A binder for this site has to cover a patch of exposed hydrophobic and aromatic side chains while accommodating the acidic and basic groups beside it. The patch lies on the strands and loops of a von Hippel-Lindau disease tumour suppressor beta domain-containing protein from Alphaproteobacteria, and the sequence used may be just one domain of that protein. All structures and binding effects described here come from computation, and none has been measured.

The target sequence is: MFMKFNDQLIKIHHIFKYFLIIMICFHISNSTLANPKKIIKNVICKEKSIFKDFLENSQNEKLIWFGLSEYGSTITELFSSSKGSWTILETDTNGISCATIGGKDSQILIYNQ

The starting design, a 94-residue minibinder, is: DESAEEEERETAMFLEFLFRRFRRVARRIKSAPKPDEEDVKEYKNLMKWILFIAEELKNMSEKKREYYEKRVKIAAKAFEKVMKSAEESEEEEE

Structure prediction before any mutation:
């Protein structure tokens, strides 16, 4: 009688441990694979003319690329210098530009045409 | 001066890009029996961009400035016509 209870208790603990391990693995896998990540950044925003003047005259960066967002709500501009420094401006239809990202080093890829 | 010529070229490239898309979106609006709300929104935004960039025309050579001012006026007239037609389609629906 005493041995029968011990055997059942050990089996129950064993099954429970495997179940918990499986549940933990399932939760960990799901949380790491499928979730898009929201990132909030603090950016500096000013009138486009002010930012453009700063980039061109203080940073020696020139406009090398631009694109219009879907439905035309923003224009994105890439400025770059010969030394490799670069800045991305995003400007809304009210003419307010935000410098969302930049760096000291860049390379433009030009493929054969 | 090369800096002024570069800025003039950049302004012209922006405007030509905007005019091409402006005409393309206008054709989509006019070809549909009921204008798509997203196309109308894009058309309005494109007109705003054209007017915003047109503020840089004062910095162009006189010949290019006159050319693009005329292009902007043509675009503004087209905008009024397309928007009026789109509004009339909405009213007929109700």
């Amino acid at each position: 009688m005493f041995m029968k209870f011990n055997d059942q208790l050990i089996k129950i603990h064993h099954i429970f441990k495997y179940f918990l391990i499986i549940m933990i693995c399932f939760h960990i896998s799901n949380s790491t694979l499928a979730n898009p990540k929201k990132i909030i950044k603090n950016v500096i925003c000013k009138e486009k003319s002010i930012f453009k003047d700063f980039l061109e005259n203080s940073q020696n960066e020139k406009l090398i690329w631009f694109g219009l967002s879907e439905y035309g709500s923003t224009i994105t501009e890439l400025f770059s210098s010969s030394k490799g420094s670069w800045t991305i401006l995003e400007t809304d239809t009210n003419g307010i530009s935000c410098a969302t990202i930049g760096g000291k080093d860049s390379q433009i890829l030009i493929y054969n045409q | 001066d090369e800096s002024a010529e570069e800025e003039e070229r950049e302004t012209a490239m922006f405007l030509e890009f905007l005019f091409r898309r402006f005409r393309r979106v206008a054709r989509r609006i006019k070809s549909a029996p009921k204008p798509d709300e997203e196309d109308v929104k894009e058309y309005k935004n494109l007109m705003k961009w054209i007017l915003f960039i047109a503020e840089e025309l004062k910095n162009m050579s006189e010949k290019k400035r006159e050319y693009y001012e005329k292009r902007v006026k043509i675009a503004a007239k087209a905008f009024e016509k397309v928007m009026k037609s789109a509004e009339e389609s909405e009213e007929e629906e109700e």

The binder initially engages the target with two helices. Helix 1 lays F14, F17 and R21 across target strand residues including F66 and L68, while its E6 and E10 pair with target lysines. Helix 2 sets E38, E42 and N45 along the target's Y71 loop, followed by K48, W49 and F52 around target T93 and G95. Each mutant is made from, and compared with, the parent sequence, meaning the best design so far.

The first mutant, E to R at position 7, is predicted to be harmless but no improvement. The glutamate only grazes target K52, whereas the arginine forms a salt bridge with target E56. An exposed ion pair competes with water, which may explain the lack of gain. The swap is not kept.

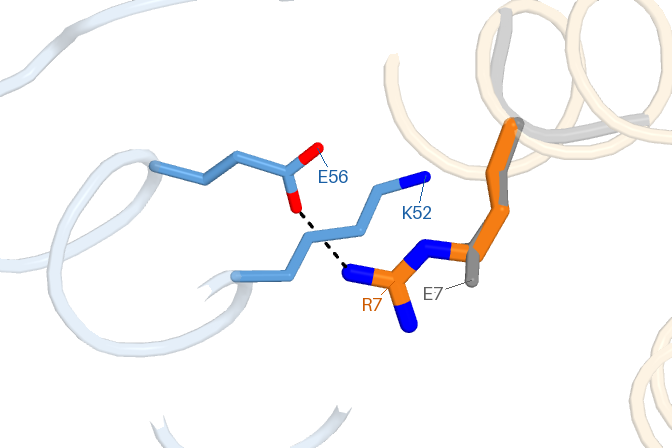
E to R at binder position 7 beside target K52 and E56, with the old side chain gray, the new one orange and target residues blue. Dashes in these pictures mark polar contacts in a single prediction; a bond that most other predictions lack is treated as absent in the text.

Combining R to Q at position 21 with E to D at position 42 is predicted to weaken binding. In the parent sequence, R21 rests on target L68 and E42 on target Y71. Both replacements are shorter and might fall short of these partners, but the mutant cannot be placed reliably, and neither swap can be singled out.

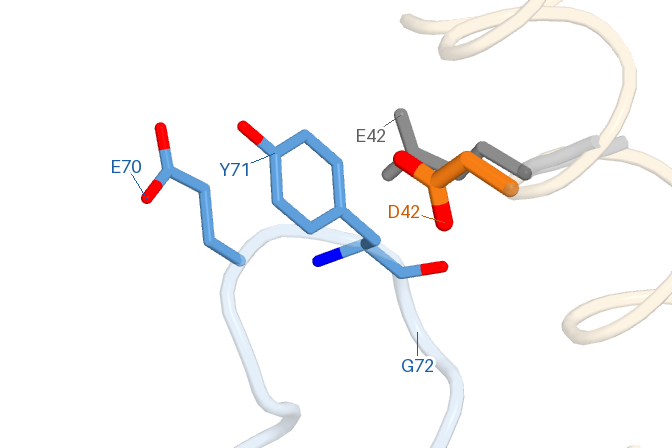
E to D at binder position 42, with target E70, Y71 and G72.

The swap of F to D at position 52 is disfavored by the calculation. The phenylalanine lies against target K48 and G95, where the absence of a glycine side chain lets a flat ring approach the backbone. Aspartate could in principle pair with the lysine, but no dependable pose emerges. The likely cost is the loss of a broad nonpolar surface.

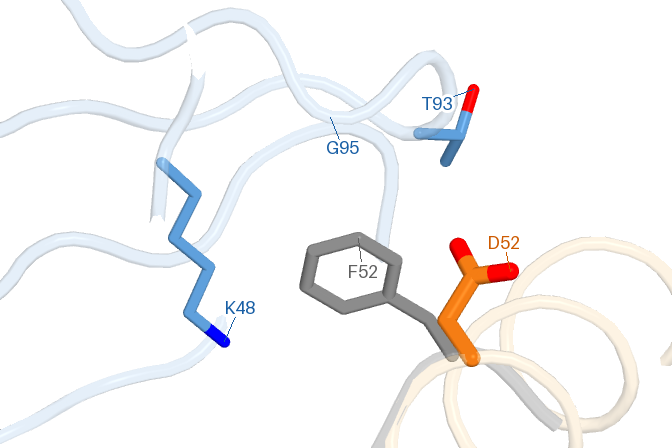
F to D at binder position 52, with target K48, T93 and G95.

Changing F to W at position 14 leaves predicted binding about the same. The phenylalanine contacts target L63, F66, I75 and E77. Tryptophan gives up L63, keeps the others and donates a hydrogen bond to E77, while binder E10 now sits near that same acid. These gains and losses may cancel, and the parent sequence stands.

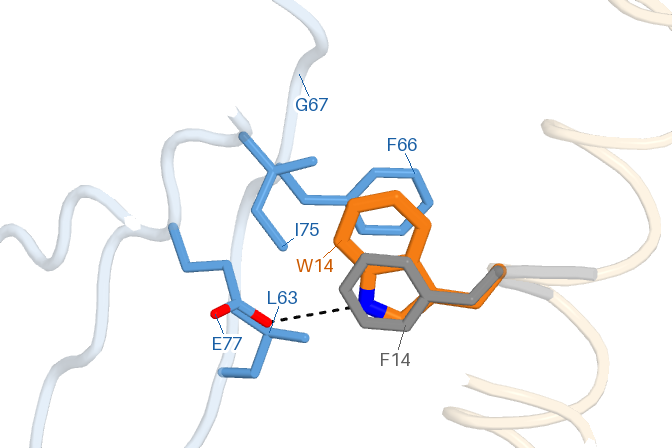
F to W at binder position 14, with target L63, F66, G67, I75 and E77.

A mutant with E to W at position 38 and N to L at position 45 is expected to hurt binding. Binder E38 hydrogen-bonds to target Y71, and N45 bonds to that residue's backbone while touching target G72 and T93. Leucine cannot satisfy a backbone polar group, which offers one explanation, although the pose is uncertain and the bulky tryptophan may contribute.

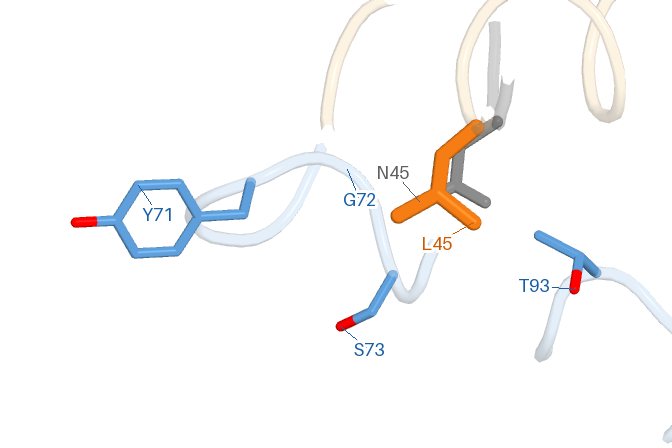
N to L at binder position 45, with target Y71, G72, S73 and T93.

The pairing of F to W at position 17 with E to Y at position 38 is predicted to be harmful. The original F17 sits against target F66 and L68, a nonpolar surface suited to a phenyl ring, and E38 meets target Y71. Both replacements add bulk, but without a trustworthy pose any crowding remains conjecture.

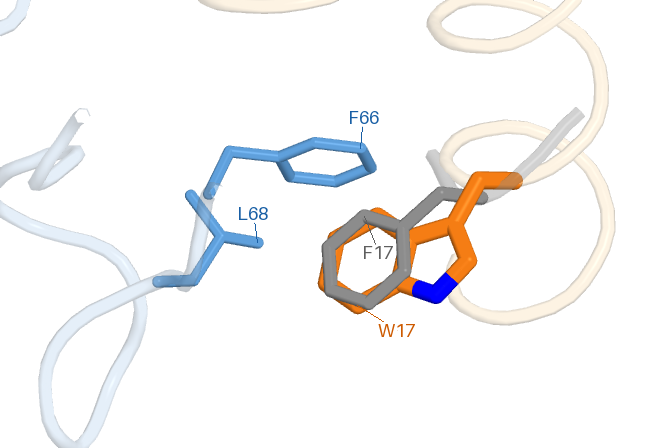
F to W at binder position 17, with target F66 and L68.

The calculation disfavors F to Y at position 14 together with W to S at position 49. Binder W49 spreads over target T74, I75, T91, D92 and T93 and hydrogen-bonds to the backbone of G72. Serine could replace little of that surface, making it a plausible culprit. However, the mutant's placement is unresolved, and the hydroxyl added near the target's F66 patch may also matter.

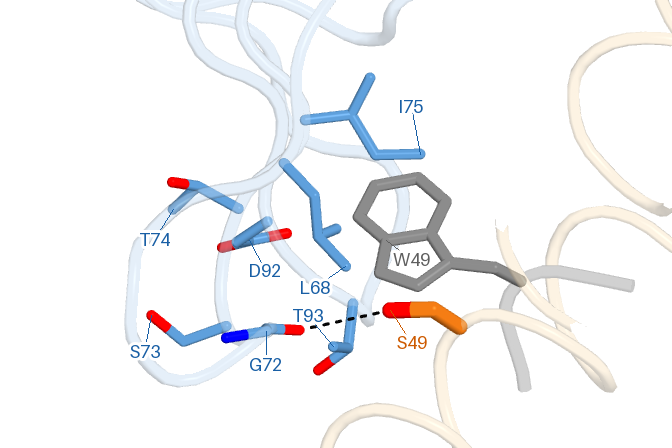
W to S at binder position 49, with target L68, G72, S73, T74, I75, D92 and T93.

On its own, F to L at position 17 is predicted to weaken binding. Leucine is still hydrophobic, but it lacks the flat face that phenylalanine presents to target F66 and L68. Its contacts cannot be assigned with confidence, yet the result suggests that hydrophobicity alone is insufficient here.

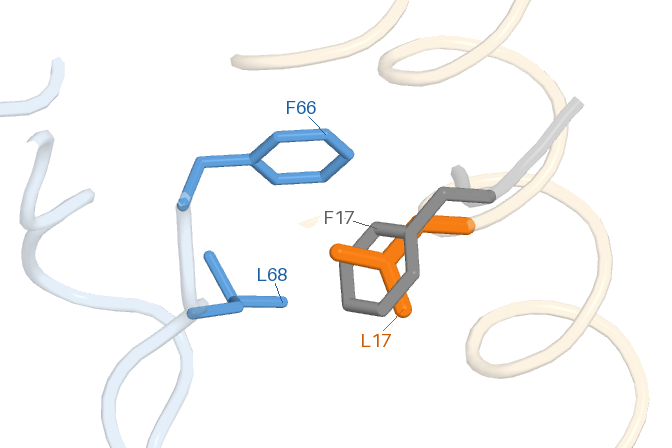
F to L at binder position 17, with target F66 and L68.

With F to Y at position 17 and E to Y at position 38, the calculation is essentially indifferent, and neither swap is retained. How the tyrosines meet target F66, L68 and Y71 is unclear. Still, this mutant differs from the disfavored W17 and Y38 combination only at position 17. Together with the leucine result, that suggests a preference for a single aromatic ring.

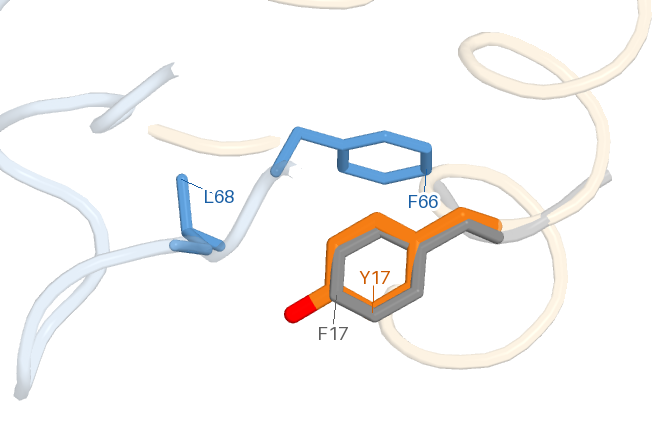
F to Y at binder position 17, with target F66 and L68.

Swapping E to Y at position 6 and M to Q at position 13 is predicted to be harmless, with no gain to carry forward. The salt bridge from E6 to target K62 disappears, and the tyrosine only brushes K62 and L63. Glutamine, like methionine, makes marginal contact with target F66. The original ion pair therefore seems dispensable.

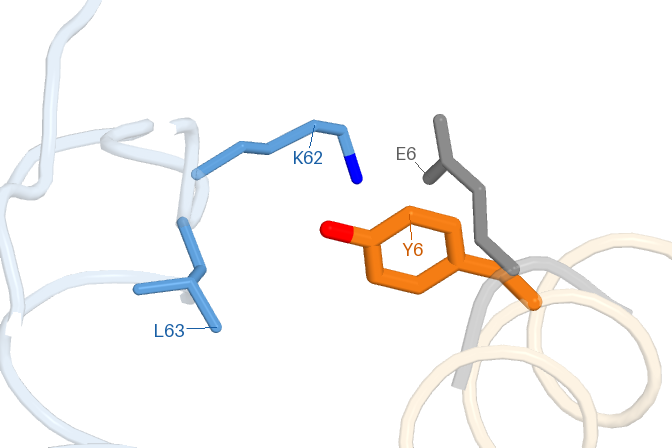
E to Y at binder position 6, with target K62 and L63.

Joining E to M at position 7 with F to L at position 17 is expected to hurt. Binder E7 has little contact with target K52 to lose, whereas F17 covers target F66 and L68. No reliable pose is available, but the leucine is already disfavored alone, and methionine evidently fails to rescue it.

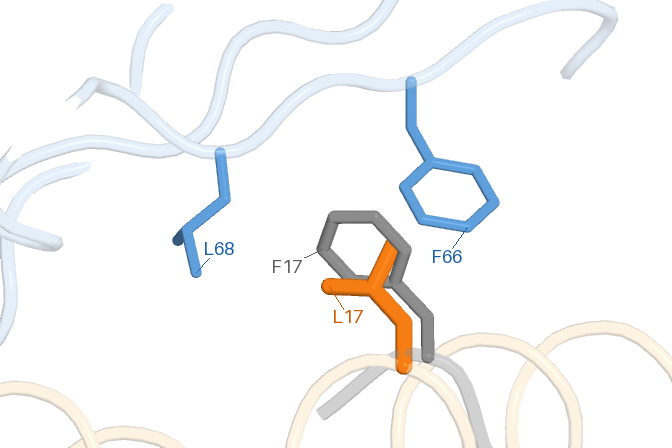
F to L at binder position 17, from the double mutant, with target F66 and L68.

The mutant carrying L to S at position 46 and K to H at position 48 is disfavored by the calculation. Binder L46 scarcely reaches target L68, and binder K48 leans on target T93. Serine might destabilize helix 2, and histidine lacks lysine's flexible reach, but the arrangement is too uncertain to distinguish these possibilities.

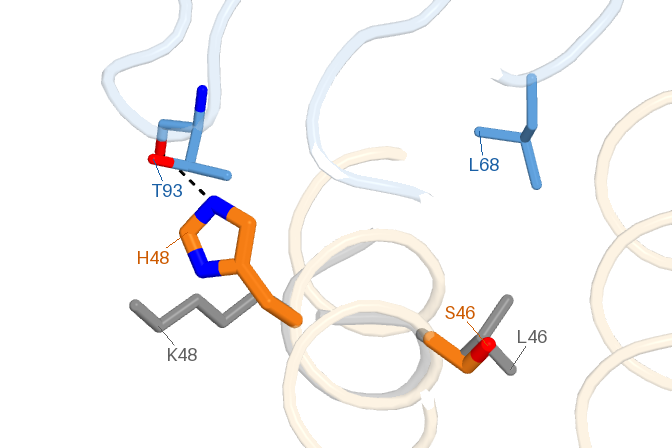
K to H at binder position 48 and L to S at position 46, with target L68 and T93.

Together, E to F at position 10 and W to H at position 49 have little predicted effect and are set aside. Binder E10 pairs with target K52 and touches L63, but also lies near the like-charged E56. Removing that repulsion could offset a smaller ring at position 49, where histidine retains an NH donor. The model gives no firm geometry to support this reading.

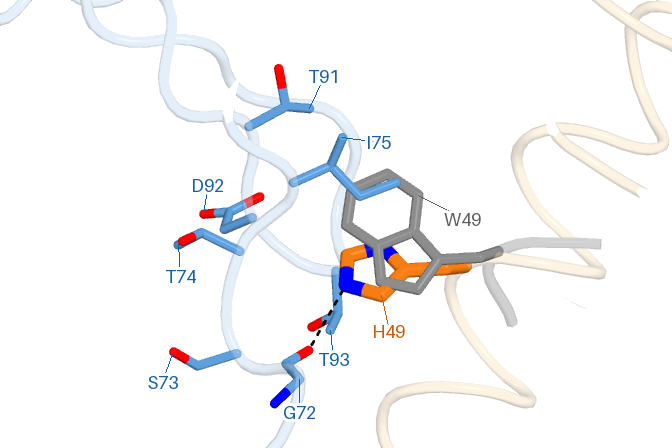
W to H at binder position 49, with target G72, S73, T74, I75, T91, D92 and T93.

Introducing K to R at position 41 and E to P at position 42 is roughly neutral in the calculation, so the parent sequence remains. Binder K41 skims target Y71, and E42 lies against it. Proline usually disrupts a helix, and with the mutant's pose in doubt, the contacts do not explain why it is tolerated.

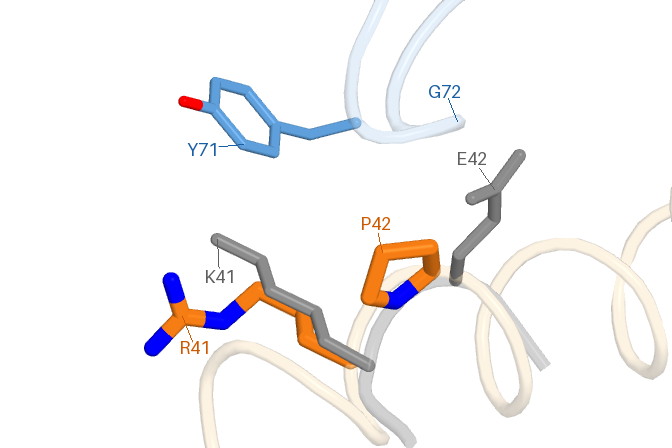
E to P at binder position 42 and K to R at position 41, with target Y71 and G72.

The single swap of F to I at position 14 is predicted to strengthen binding. Isoleucine keeps the contact with target F66 but gives up L63, I75 and E77, so the contacts alone do not account for the gain. A compact side chain may let the helix settle more comfortably, although the tolerance of tryptophan argues against simple overcrowding. This mutant becomes the parent sequence.

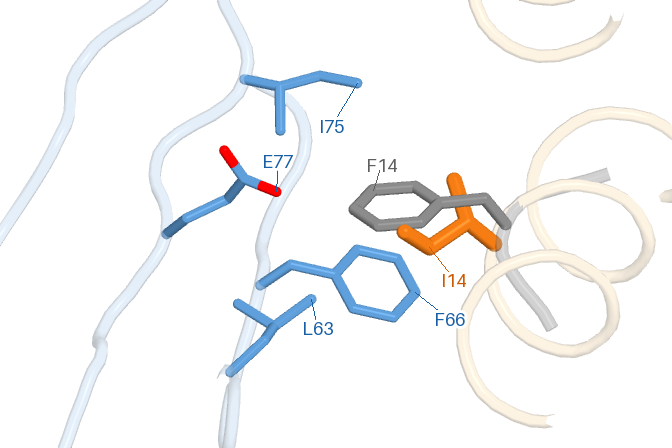
F to I at binder position 14, with target L63, F66, I75 and E77.

On that background, E to R at position 6 with I to Y at position 53 is strongly favored by the calculation. The arginine trades a salt bridge to target K62 for one to target E56, while lying against K62 despite their like charges. Binder I53 has no consistent partner, but tyrosine rests on target I75 and hydrogen-bonds to target K48. Its ring and hydroxyl seem well matched to this mixed surface, though the large gain belongs to the pair. Both swaps enter the parent sequence.

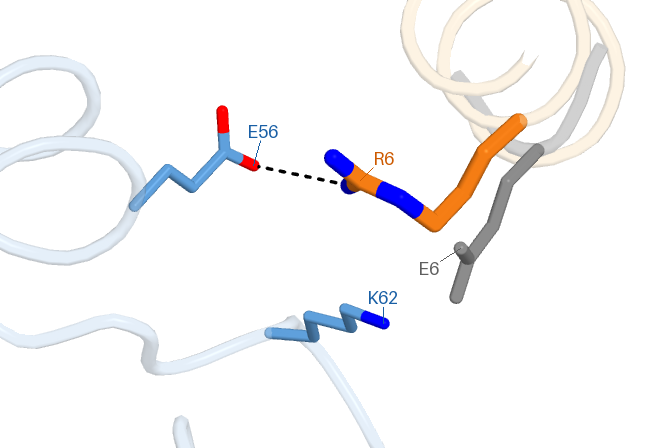
E to R at binder position 6, with target E56 and K62.

Adding E to R at position 7 and W to L at position 49 is predicted to be harmful. In the current parent sequence, E7 pairs with target K52 but sits near E56. Arginine instead lies along K52 and forms salt bridges with target D53 and E56. Leucine retains target I75 and T93 but loses T74, T91, D92 and the hydrogen bond to G72. Binder L18, L46 and F52 pick up contacts with target I75, L68 and T91, respectively, apparently too little to replace the indole.

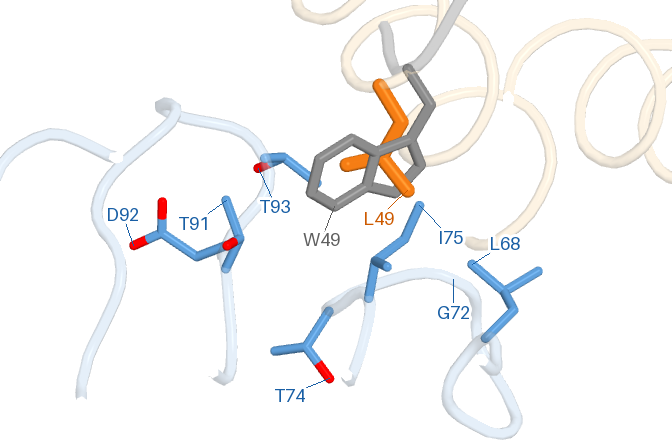
W to L at binder position 49, with target L68, G72, T74, I75, T91, D92 and T93.

The combination of E to R at position 7 and E to N at position 38 is expected to help. Arginine again bridges to target D53 and E56, replacing an acid that faced a like charge. In this background E38 merely touches target Y71, whereas asparagine also hydrogen-bonds to it, and binder K41 comes to rest on the same tyrosine. Since R7 alone was neutral in the starting design, its share of the gain is unknown, but its presence here points toward L49 as the preceding mutant's liability. Both swaps are carried forward.

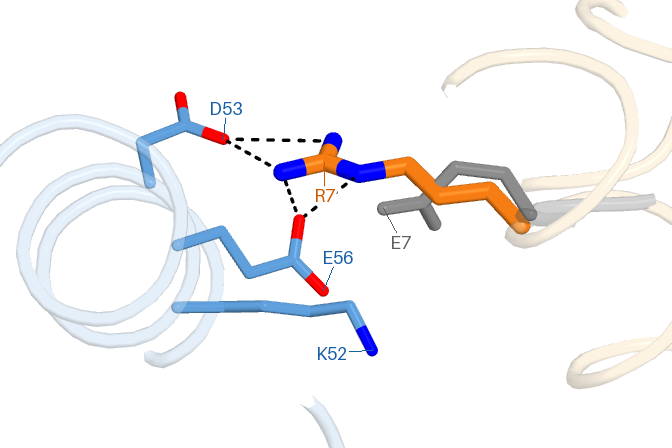
E to R at binder position 7, with target K52, D53 and E56.

Changing F to V at position 52 is predicted to weaken binding severely. The ring's contacts with target K48 and G95 give way to a glancing touch on T93, and neighboring binder Y53 loses its contact with target I75. As with aspartate, a short side chain seems unable to span this surface, even when it is nonpolar. The phenylalanine stays.

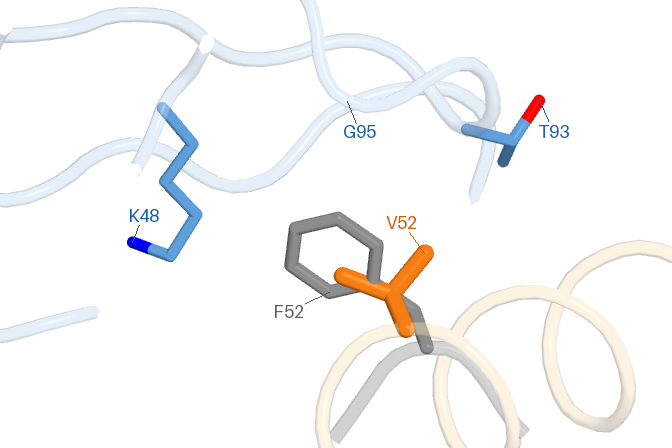
F to V at binder position 52, with target K48, T93 and G95.

The best design overall carries E to R at positions 6 and 7, F to I at position 14, E to N at position 38 and I to Y at position 53. It is predicted to bind far more strongly than the starting design, with a confidently modelled interface.

Its sequence is: DESAERRERETAMILEFLFRRFRRVARRIKSAPKPDENDVKEYKNLMKWILFYAEELKNMSEKKREYYEKRVKIAAKAFEKVMKSAEESEEEEE

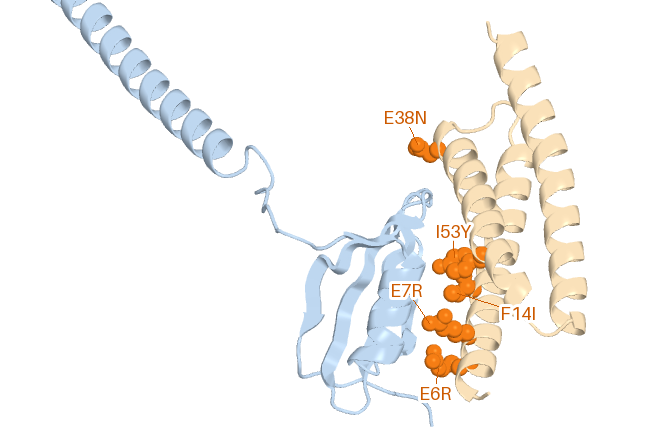
The final complex, with the target pale blue, the binder pale orange and side chains that differ from the start shown as orange spheres.

For this target, the predictions favor a mostly aromatic center with polar groups matched to its edges. On binder helix 1, that means a single aromatic ring at position 17 against target F66 and L68, with a compact isoleucine at position 14. Arginines at positions 6 and 7 face the target's acidic D53 and E56, while binder E10 pairs with target K52. On helix 2, the favored design places asparagines at positions 38 and 45 to hydrogen-bond with target Y71 and its backbone. It uses tryptophan at position 49 to span the surface from target G72 to T93, phenylalanine at 52 to cover target K48 and G95, and tyrosine at 53 to link target I75 and K48.

The clearest things to avoid, according to the calculations, are a short side chain at binder position 52 and leucine at position 17. Mutants that remove the ring at position 49, put tryptophan at 17 or replace N45 with leucine are also disfavored, though that evidence comes from paired swaps, as does the support for R6, R7, N38 and Y53. Extra contacts do not by themselves ensure stronger predicted binding, and the calculations appear to reward side chains whose shape and polarity fit the local surface.